The target is a polymerase beta nucleotidyltransferase domain-containing protein from Cytophagales. The site considered here is a largely helical surface, bordered by loops and a strand, that mixes hydrophobic and acidic side chains.

Target sequence: MAIVTDLEKVNWKVTDIMKKHYGESLAKIILYGSYARGDFHEESDVDYVVLLDRENVSPFMEVTTTVSDRNDYYLETFIHISAVVVSHSQYLTSNRPFYKEVRKDGKVIYERGLVPSFA

The starting binder was a nanobody of 119 residues: QVQLQESGGGLVQAGGSLRLSCAASGITSSNYILAWYRQTPGKQRERIAIISNKGYLFYVDSVKGRFTISRDDAKNTMYLQMNSLIPEDTAVYYCNLRTLSTYRRNSFWGRGTQVTVSS

Folding the sequences together gives this model.
Amino acid sequence: MAIVTDLEKVNWKVTDIMKKHYGESLAKIILYGSYARGDFHEESDVDYVVLLDRENVSPFMEVTTTVSDRNDYYLETFIHISAVVVSHSQYLTSNRPFYKEVRKDGKVIYERGLVPSFA
Amino acid sequence: QVQLQESGGGLVQAGGSLRLSCAASGITSSNYILAWYRQTPGKQRERIAIISNKGYLFYVDSVKGRFTISRDDAKNTMYLQMNSLIPEDTAVYYCNLRTLSTYRRNSFWGRGTQVTVSS
């Protein structure tokens, strides 16, 4: 049994962390990697791409924005949240292998402004 | 420079008890976890118990209720109390430390100690 027993709870936690730090610039969060494919192991990271409506996103610098919250979660639950923060527009237009993987296997777990349709 | 040394392994009859110790030195990170792993020949190492420097705990189901992980901060030593041992517990036991920083997680291992449980 993997250490992660309730992925929806992890998705909620990631969304809470990202909303705290990015507010209205947060466009979308996408689960990718082994948890999106279903081939995870007990020590697998839970991998997310975080899309910001911002033109100049430095993924390296954005690690520092969320690291304390992600480390606190890890020290409590032993679940490592891996988050790559990038420009939404760059994600939509880039053909880099990383983005192709995310488009292929990723599952959107948060999208700003999504409102359920009513009949 | 983190160094880990296990001790306390040996031969024990089924139903018996052993206490493993892991002496640690060189820890400079304020956030880390300590864990016990075990390995039988031909199999991958299995993480069986975890303790954070904040005292949060995890056990795999196969040892829960029988094994207890603990820390003595004054001695920089982690312990694994193993009770109600069964032949399936026979393995080399390793202690592991993982440090958390902004950009890296470093992992450090002891050399291992053999535990043999005879029927």
């Amino acid at each position: 049994m993997a250490i992660v027993t309730d992925l929806e709870k992890v998705n909620w936690k990631v969304t809470d962390i990202m909303k705290k730090h990015y507010g209205e610039s947060l466009a979308k969060i996408i689960l990718y990697g082994s948890y999106a494919r279903g081939d995870f192991h007990e020590e697998s990271d839970v991998d997310y791409v975080v899309l910001l409506d911002r033109e100049n996103v430095s993924p390296f610098m954005e690690v520092t924005t969320t690291v304390s919250d992600r480390n606190d979660y890890y020290l409590e639950t032993f679940i490592h949240i891996s988050a790559v923060v990038v420009s939404h527009s760059q994600y939509l237009t880039s053909n880099r292998p990383f983005y192709k993987e995310v488009r292929k296997d990723g599952k959107v777990i948060y999208e700003r402004g999504l409102v359920p349709s009513f009949a | 420079q983190v160094q880990l040394q296990e001790s306390g392994g040996g031969l024990v009859q089924a139903g018996g008890s052993l206490r493993l110790s892991c002496a640690a030195s060189g820890i400079t990170s304020s956030n880390y976890i300590l864990a016990w792993y075990r390995q039988t020949p031909g199999k991958q190492r299995e993480r069986i118990a975890i303790i954070s420097n904040k005292g949060y705990l995890f056990y795999v189901d196969s040892v829960k209720g029988r094994f207890t992980i603990s820390r003595d901060d004054a001695k920089n030593t982690m312990y694994l109390q193993m009770n109600s041992l069964i032949p399936e517990d026979t393995a080399v036991y390793y202690c592991n430390l993982r440090t958390l920083s902004t950009y890296r997680r470093n992992s450090f291992w002891g050399r291992g100690t053999q535990v043999t449980v005879s029927s």

Residues are numbered sequentially along each chain, not by an antibody scheme. All structures and outcomes below were computed, and none was measured in an experiment. Each variant was built on the current lead, meaning the best design up to that point.

The first variant had glutamate in place of Ser101 and leucine in place of Arg105, both in CDR3, and together they strengthened predicted binding. Arg105 had formed a salt bridge with target Asp45 and a hydrogen bond to target His80. Leucine gave these up and lay against the rings of target Tyr74 and His80, while position 101 still only grazed target Val67. Nonpolar packing may suit this spot, though neither swap was tested alone. Both were carried forward.

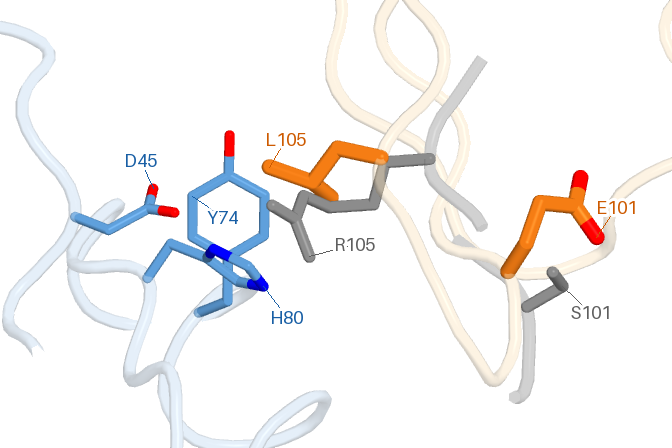
Leucine in place of Arg105 and glutamate in place of Ser101, with old side chains gray, new ones orange, and target Asp45, Tyr74 and His80 blue. Here and below, any dashes link polar atoms that lie close in one sampled model; the description keeps to bonds found in a majority of the models.

Next came leucine in place of Tyr32 in CDR1 and histidine in place of Leu100 in CDR3. Predicted affinity worsened sharply, and no reliable complex emerged. Tyr32 had only brushed target Leu75, whereas Leu100 had nestled against target Asn71, Tyr74 and Leu75. A polar ring on that largely hydrophobic patch seemed the likelier cause.

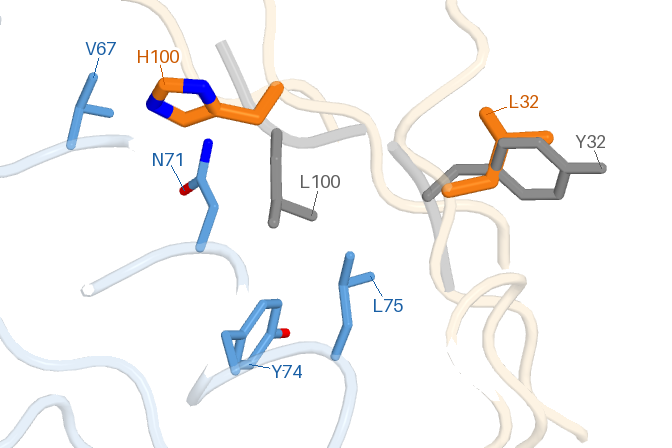
Histidine in place of Leu100 and leucine in place of Tyr32, overlaid on the earlier pose by target Val67, Asn71, Tyr74 and Leu75.

With aspartate in place of Ser52 and leucine in place of Phe58, both in CDR2, the verdict for predicted binding was severe impairment. The variant could not be placed with confidence. Ser52 had hydrogen-bonded to the backbone of target Leu75, and Phe58 had covered target Ile3 and Phe78. Aspartate may have broken that bond while bringing negative charge near target Glu76.

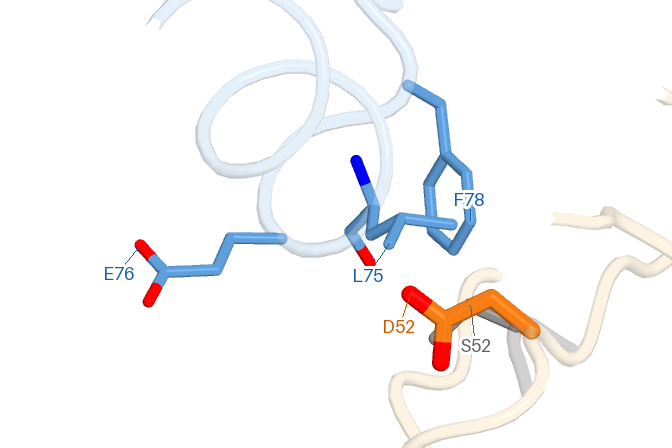
Aspartate in place of Ser52, overlaid on the earlier pose by target Leu75, Glu76 and Phe78.

Predicted affinity with lysine in place of Tyr56, in CDR2, was essentially unchanged. Tyrosine had rested against target Glu76. Lysine kept that contact, added a salt bridge to it and reached target Phe78. The cost of drawing charged groups away from water may have offset the new attraction, and the current lead stood.

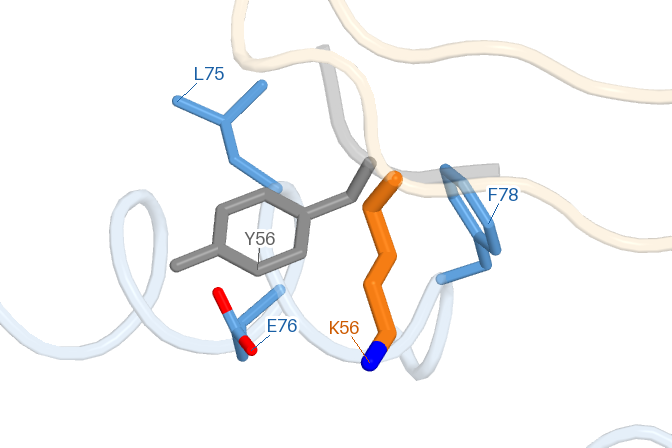
Lysine in place of Tyr56, with target Leu75, Glu76 and Phe78.

Valine in place of Ile50 and glutamine in place of Lys54, both in CDR2, amounted to a large predicted setback. Ile50 had touched target Phe78 and Lys54 target Leu75, but the variant had no dependable pose. Shorter reach at position 50 or lost positive charge near an acidic surface could each have contributed.

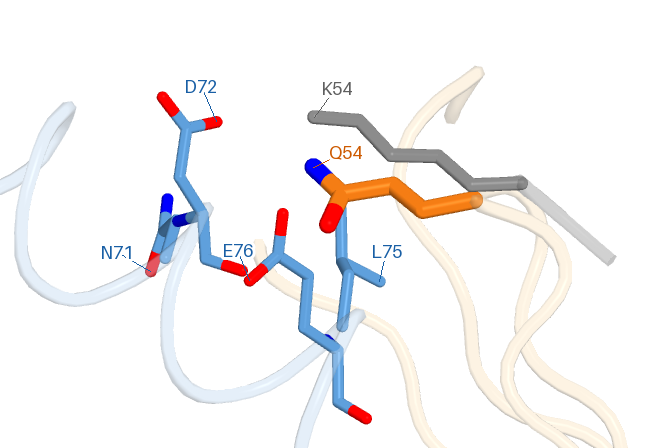
Glutamine in place of Lys54, overlaid on the earlier pose by target Asn71, Asp72, Leu75 and Glu76.

Binding was then modelled for glycine in place of Leu100 and valine in place of Glu101, and the result was a heavy loss against the current lead. Lacking a side chain, glycine scarcely reached target Asn71, Tyr74 and Leu75. Val101 picked up contacts with target Asn71, Tyr74 and His80, but binder Ser52 lost its hydrogen bond to target Leu75. The rearranged interface apparently could not replace what leucine had supplied.

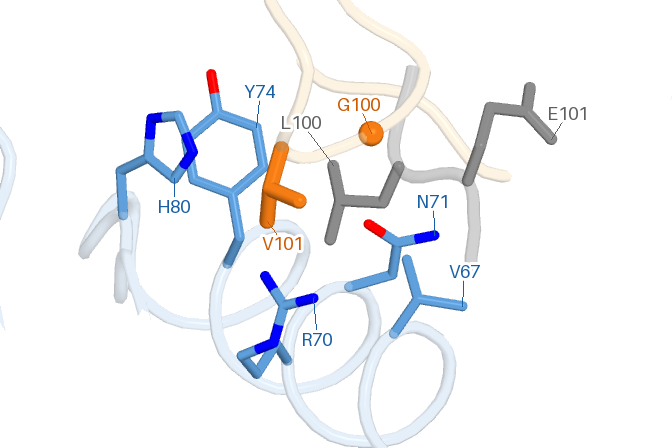
Glycine in place of Leu100 and valine in place of Glu101, with the old binder overlaid on the new pose by target Asn71, Tyr74 and His80.

Leucine in place of Ile50, on its own, greatly weakened predicted binding. Both side chains met target Phe78, and the only contact lost was between binder Arg47, in the framework, and target Glu43. That hardly explained so large a drop, although isoleucine's particular shape may matter here.

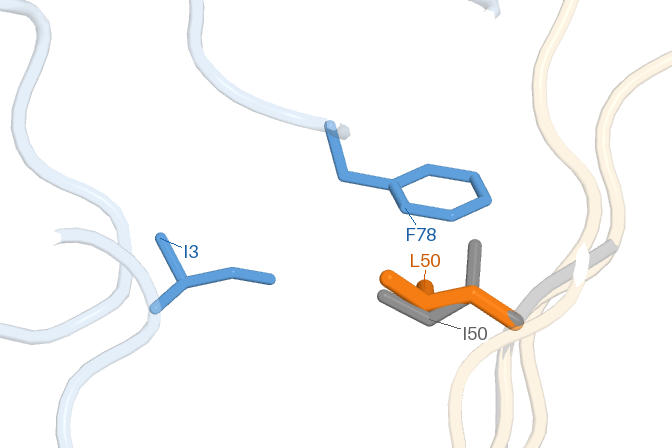
Leucine in place of Ile50, with target Ile3 and Phe78.

The next variant carried histidine in place of Lys54 and serine in place of Phe58. Computed affinity fell steeply, and the binder's position became uncertain. Serine was probably too small and polar to cover target Ile3 and Phe78 as phenylalanine had. Histidine also offered less reach and charge than the lysine beside target Leu75.

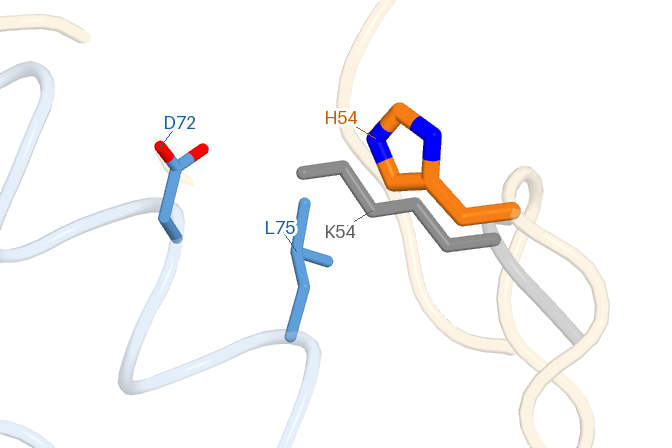
Histidine in place of Lys54, with target Asp72 and Leu75.

When phenylalanine was introduced in place of Tyr32, the prediction was no real change in binding. Either ring only skimmed target Leu75, which suggested that the hydroxyl did little at the interface. The swap was not kept.

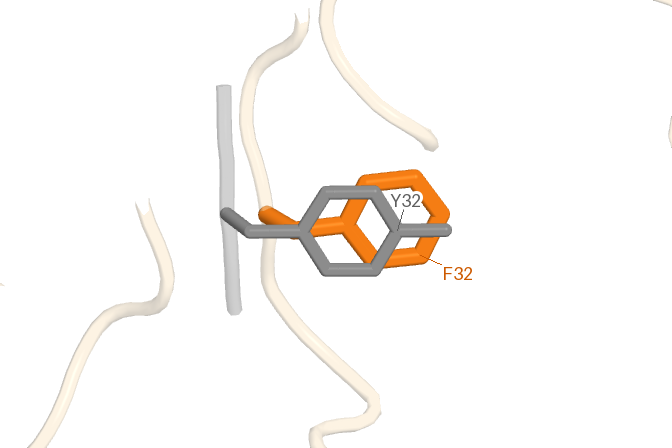
Phenylalanine in place of Tyr32, with no target residue near enough to draw.

Expected affinity with valine in place of Leu100 and arginine in place of Leu105 was much reduced. Valine still met target Asn71, Tyr74 and Leu75, but the restored arginine found no stable partner where leucine had touched target Tyr74 and His80. In the binder's framework, Tyr37 lost its hydrogen bond to target Glu43, while Arg47 gained salt bridges to target Glu42 and Glu43. Those charge pairs apparently did not make up for thinner CDR3 packing.

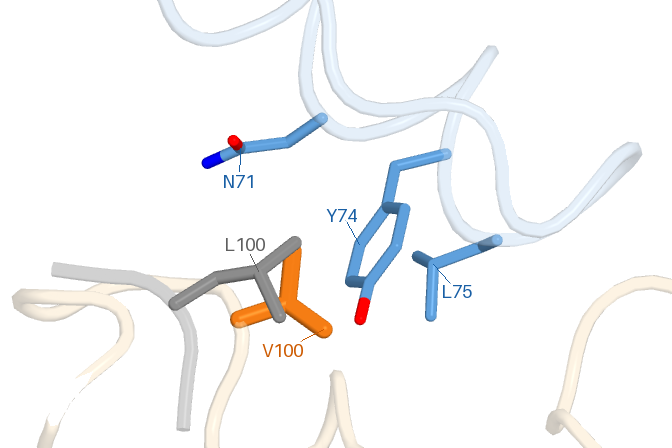
Valine in place of Leu100, with target Asn71, Tyr74 and Leu75.

Phenylalanine in place of Leu100 was a setback for predicted binding. The ring kept leucine's partners, target Asn71, Tyr74 and Leu75, but binder Leu105 came away from target His80. The extra bulk may have displaced the neighbouring part of CDR3.

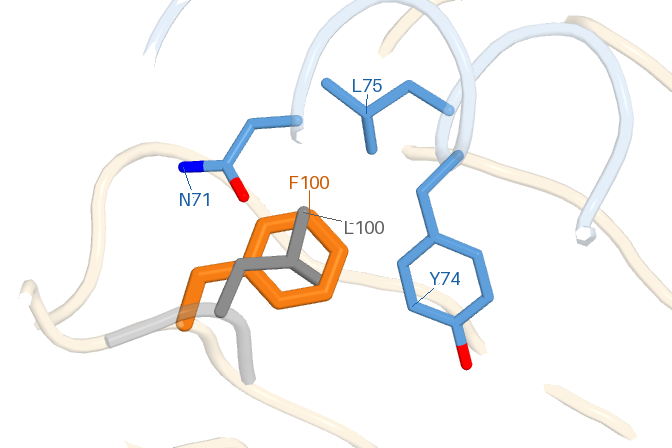
Phenylalanine in place of Leu100, with target Asn71, Tyr74 and Leu75.

For leucine in place of Tyr56, modelled binding fell below that of the current lead. Leucine extended the contact from target Glu76 to Thr77 and Phe78, while binder Ser52 stopped packing against target Leu75. Since tyrosine and lysine had fared alike, a polar tip may be preferable beside the target's glutamate.

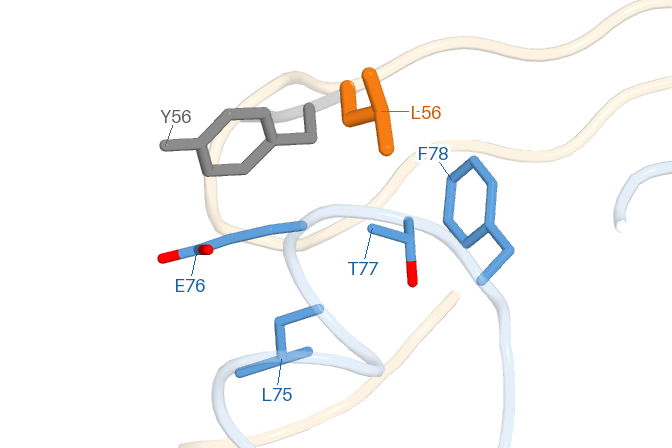
Leucine in place of Tyr56, with target Leu75, Glu76, Thr77 and Phe78.

Glutamine in place of Asn31, in CDR1, strengthened predicted binding. Both amides leaned on target Leu75. Elsewhere, binder Arg47 gained a salt bridge with target Glu43, and binder Asp61 a hydrogen bond to the backbone of target Met1. The longer side chain may have let the nanobody settle differently, though the local contacts gave no clear reason. This variant became the current lead.

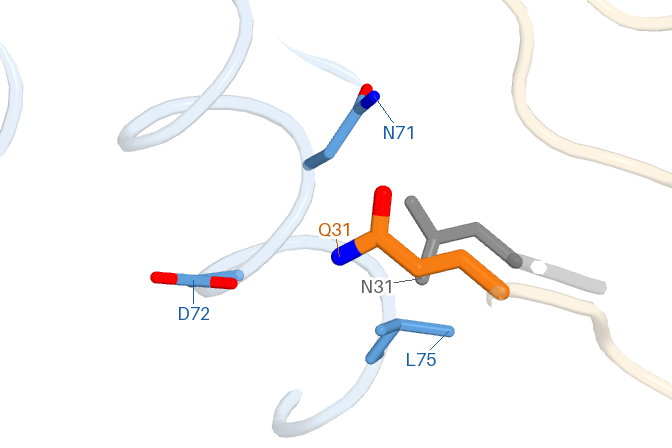
Glutamine in place of Asn31, with target Asn71, Asp72 and Leu75.

Tyrosine in place of Arg98 and tyrosine in place of Glu101 followed, both in CDR3. Predicted affinity worsened greatly, leaving no trustworthy model of the complex. Arg98 had made a salt bridge with target Glu43 and a hydrogen bond to target Tyr74, while Glu101 had hardly reached the target. Losing the arginine was the more plausible cause, though the swaps were not separated.

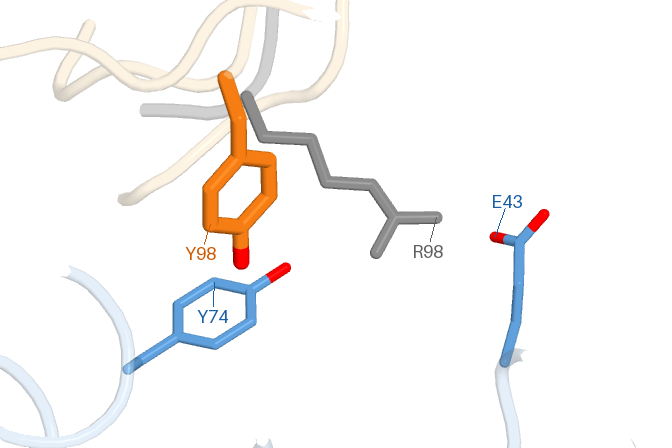
Tyrosine in place of Arg98, overlaid on the earlier pose by target Glu43 and Tyr74.

With alanine in place of Thr102 and phenylalanine in place of Tyr103, also in CDR3, the computed verdict was badly impaired binding. Threonine had sat against target Thr64, whereas alanine made only glancing contacts. Phenylalanine retained tyrosine's partners, target Phe60, Val63 and Thr64, but binder Arg98 lost its hydrogen bond to target Tyr74. Each swap removed a hydroxyl, and either might have unsettled the loop.

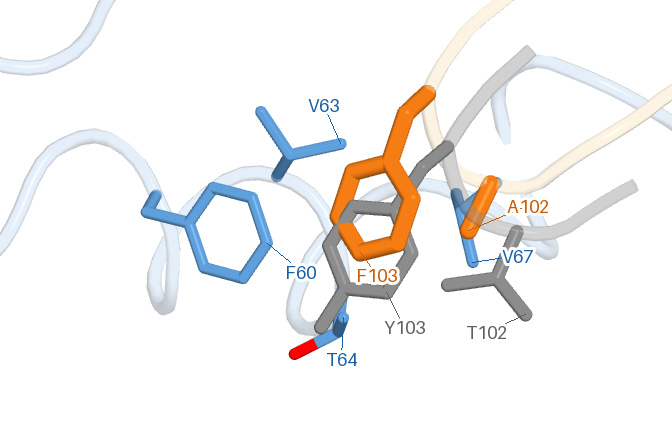
Alanine in place of Thr102 and phenylalanine in place of Tyr103, with target Phe60, Val63, Thr64 and Val67.

Predicted affinity with serine in place of Asn53 and leucine in place of Phe58, both in CDR2, improved. Position 53 stayed at the fringe of target Leu75. Leu58 kept target Phe78 and traded target Ala2 and Ile3 for Met1, which binder Val60 now touched too. Better hydrophobic fit at the target's N-terminus may have outweighed the losses, which included the binder's recently gained Arg47 salt bridge and Asp61 hydrogen bond. Neither swap could be credited alone, and both were kept. Leu58 had earlier accompanied aspartate at position 52, so suspicion for that loss fell further on the aspartate.

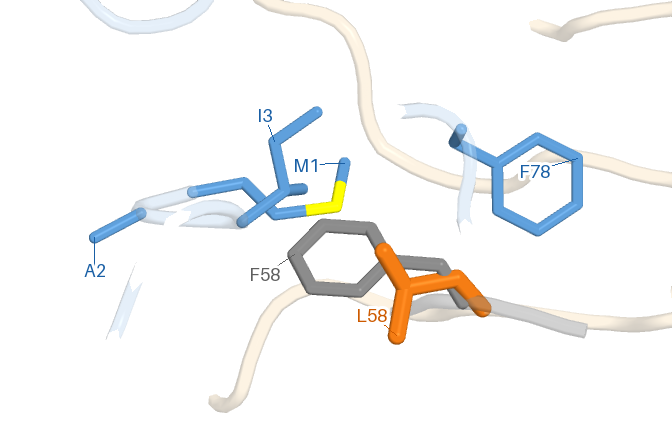
Leucine in place of Phe58, with target Met1, Ala2, Ile3 and Phe78.

Lysine in place of Ser53 and asparagine in place of Leu100 made for a major predicted setback, with no convincing bound arrangement. Ser53 had been peripheral, while Leu100 had covered target Asn71, Tyr74 and Leu75. As with histidine, a polar replacement probably suited that patch poorly, though the lysine may have contributed.

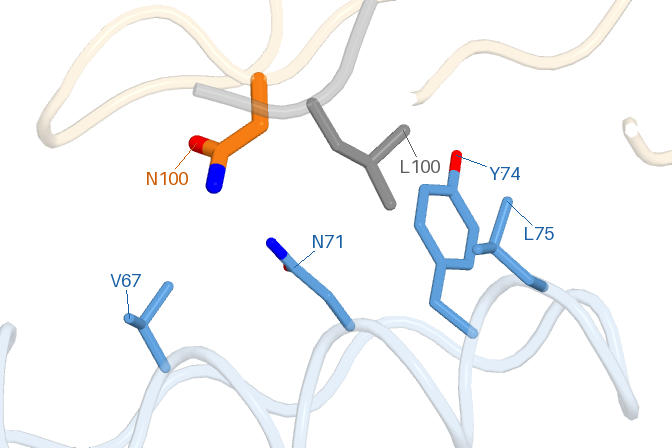
Asparagine in place of Leu100, overlaid on the earlier pose by target Val67, Asn71, Tyr74 and Leu75.

The best design overall combined Gln31, Ser53, Leu58, Glu101 and Leu105. Its interface was modelled with confidence, and its predicted binding was far better than that of the starting nanobody.

Final sequence: QVQLQESGGGLVQAGGSLRLSCAASGITSSQYILAWYRQTPGKQRERIAIISSKGYLLYVDSVKGRFTISRDDAKNTMYLQMNSLIPEDTAVYYCNLRTLETYRLNSFWGRGTQVTVSS

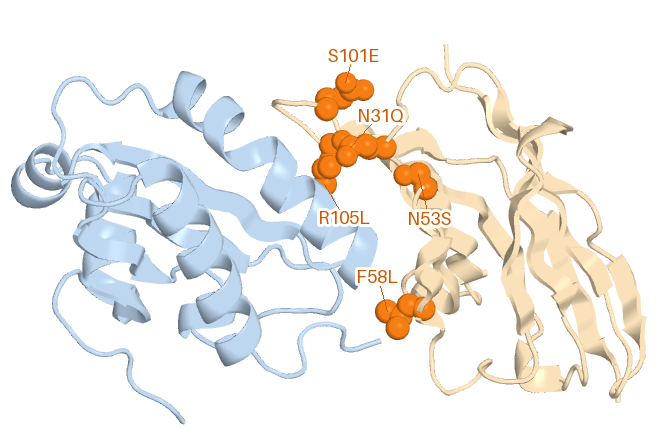
The whole final complex, with the target pale blue, the binder pale orange and side chains that differ from the start as orange spheres.

The predictions favored a binder that covered target Tyr74, Leu75 and Phe78 with closely fitting hydrophobic side chains. On the binder, that meant leucine at 100 and isoleucine at 50, supported by Ile33, Leu58 and Leu105, with glutamine preferred to asparagine at 31. Polar contacts surrounded this core: binder Ser52 bonded to the backbone of target Leu75, binder Lys54 paired with target Asp72 and Glu76, and binder Tyr37 and Arg98 held target Glu43. Binder Thr102 and Tyr103 extended the interface along the helix from target Phe60 to Thr64.

The clearest things to avoid in the binder were leucine at 50 or 56 and phenylalanine at 100. Paired swaps also argued, less directly, against small or polar residues at 100, aspartate at 52, serine at 58, loss of positive charge at 54 or 98, and trimming 102 and 103 together. Side-chain fit appeared to count for more in these predictions than simply adding salt bridges.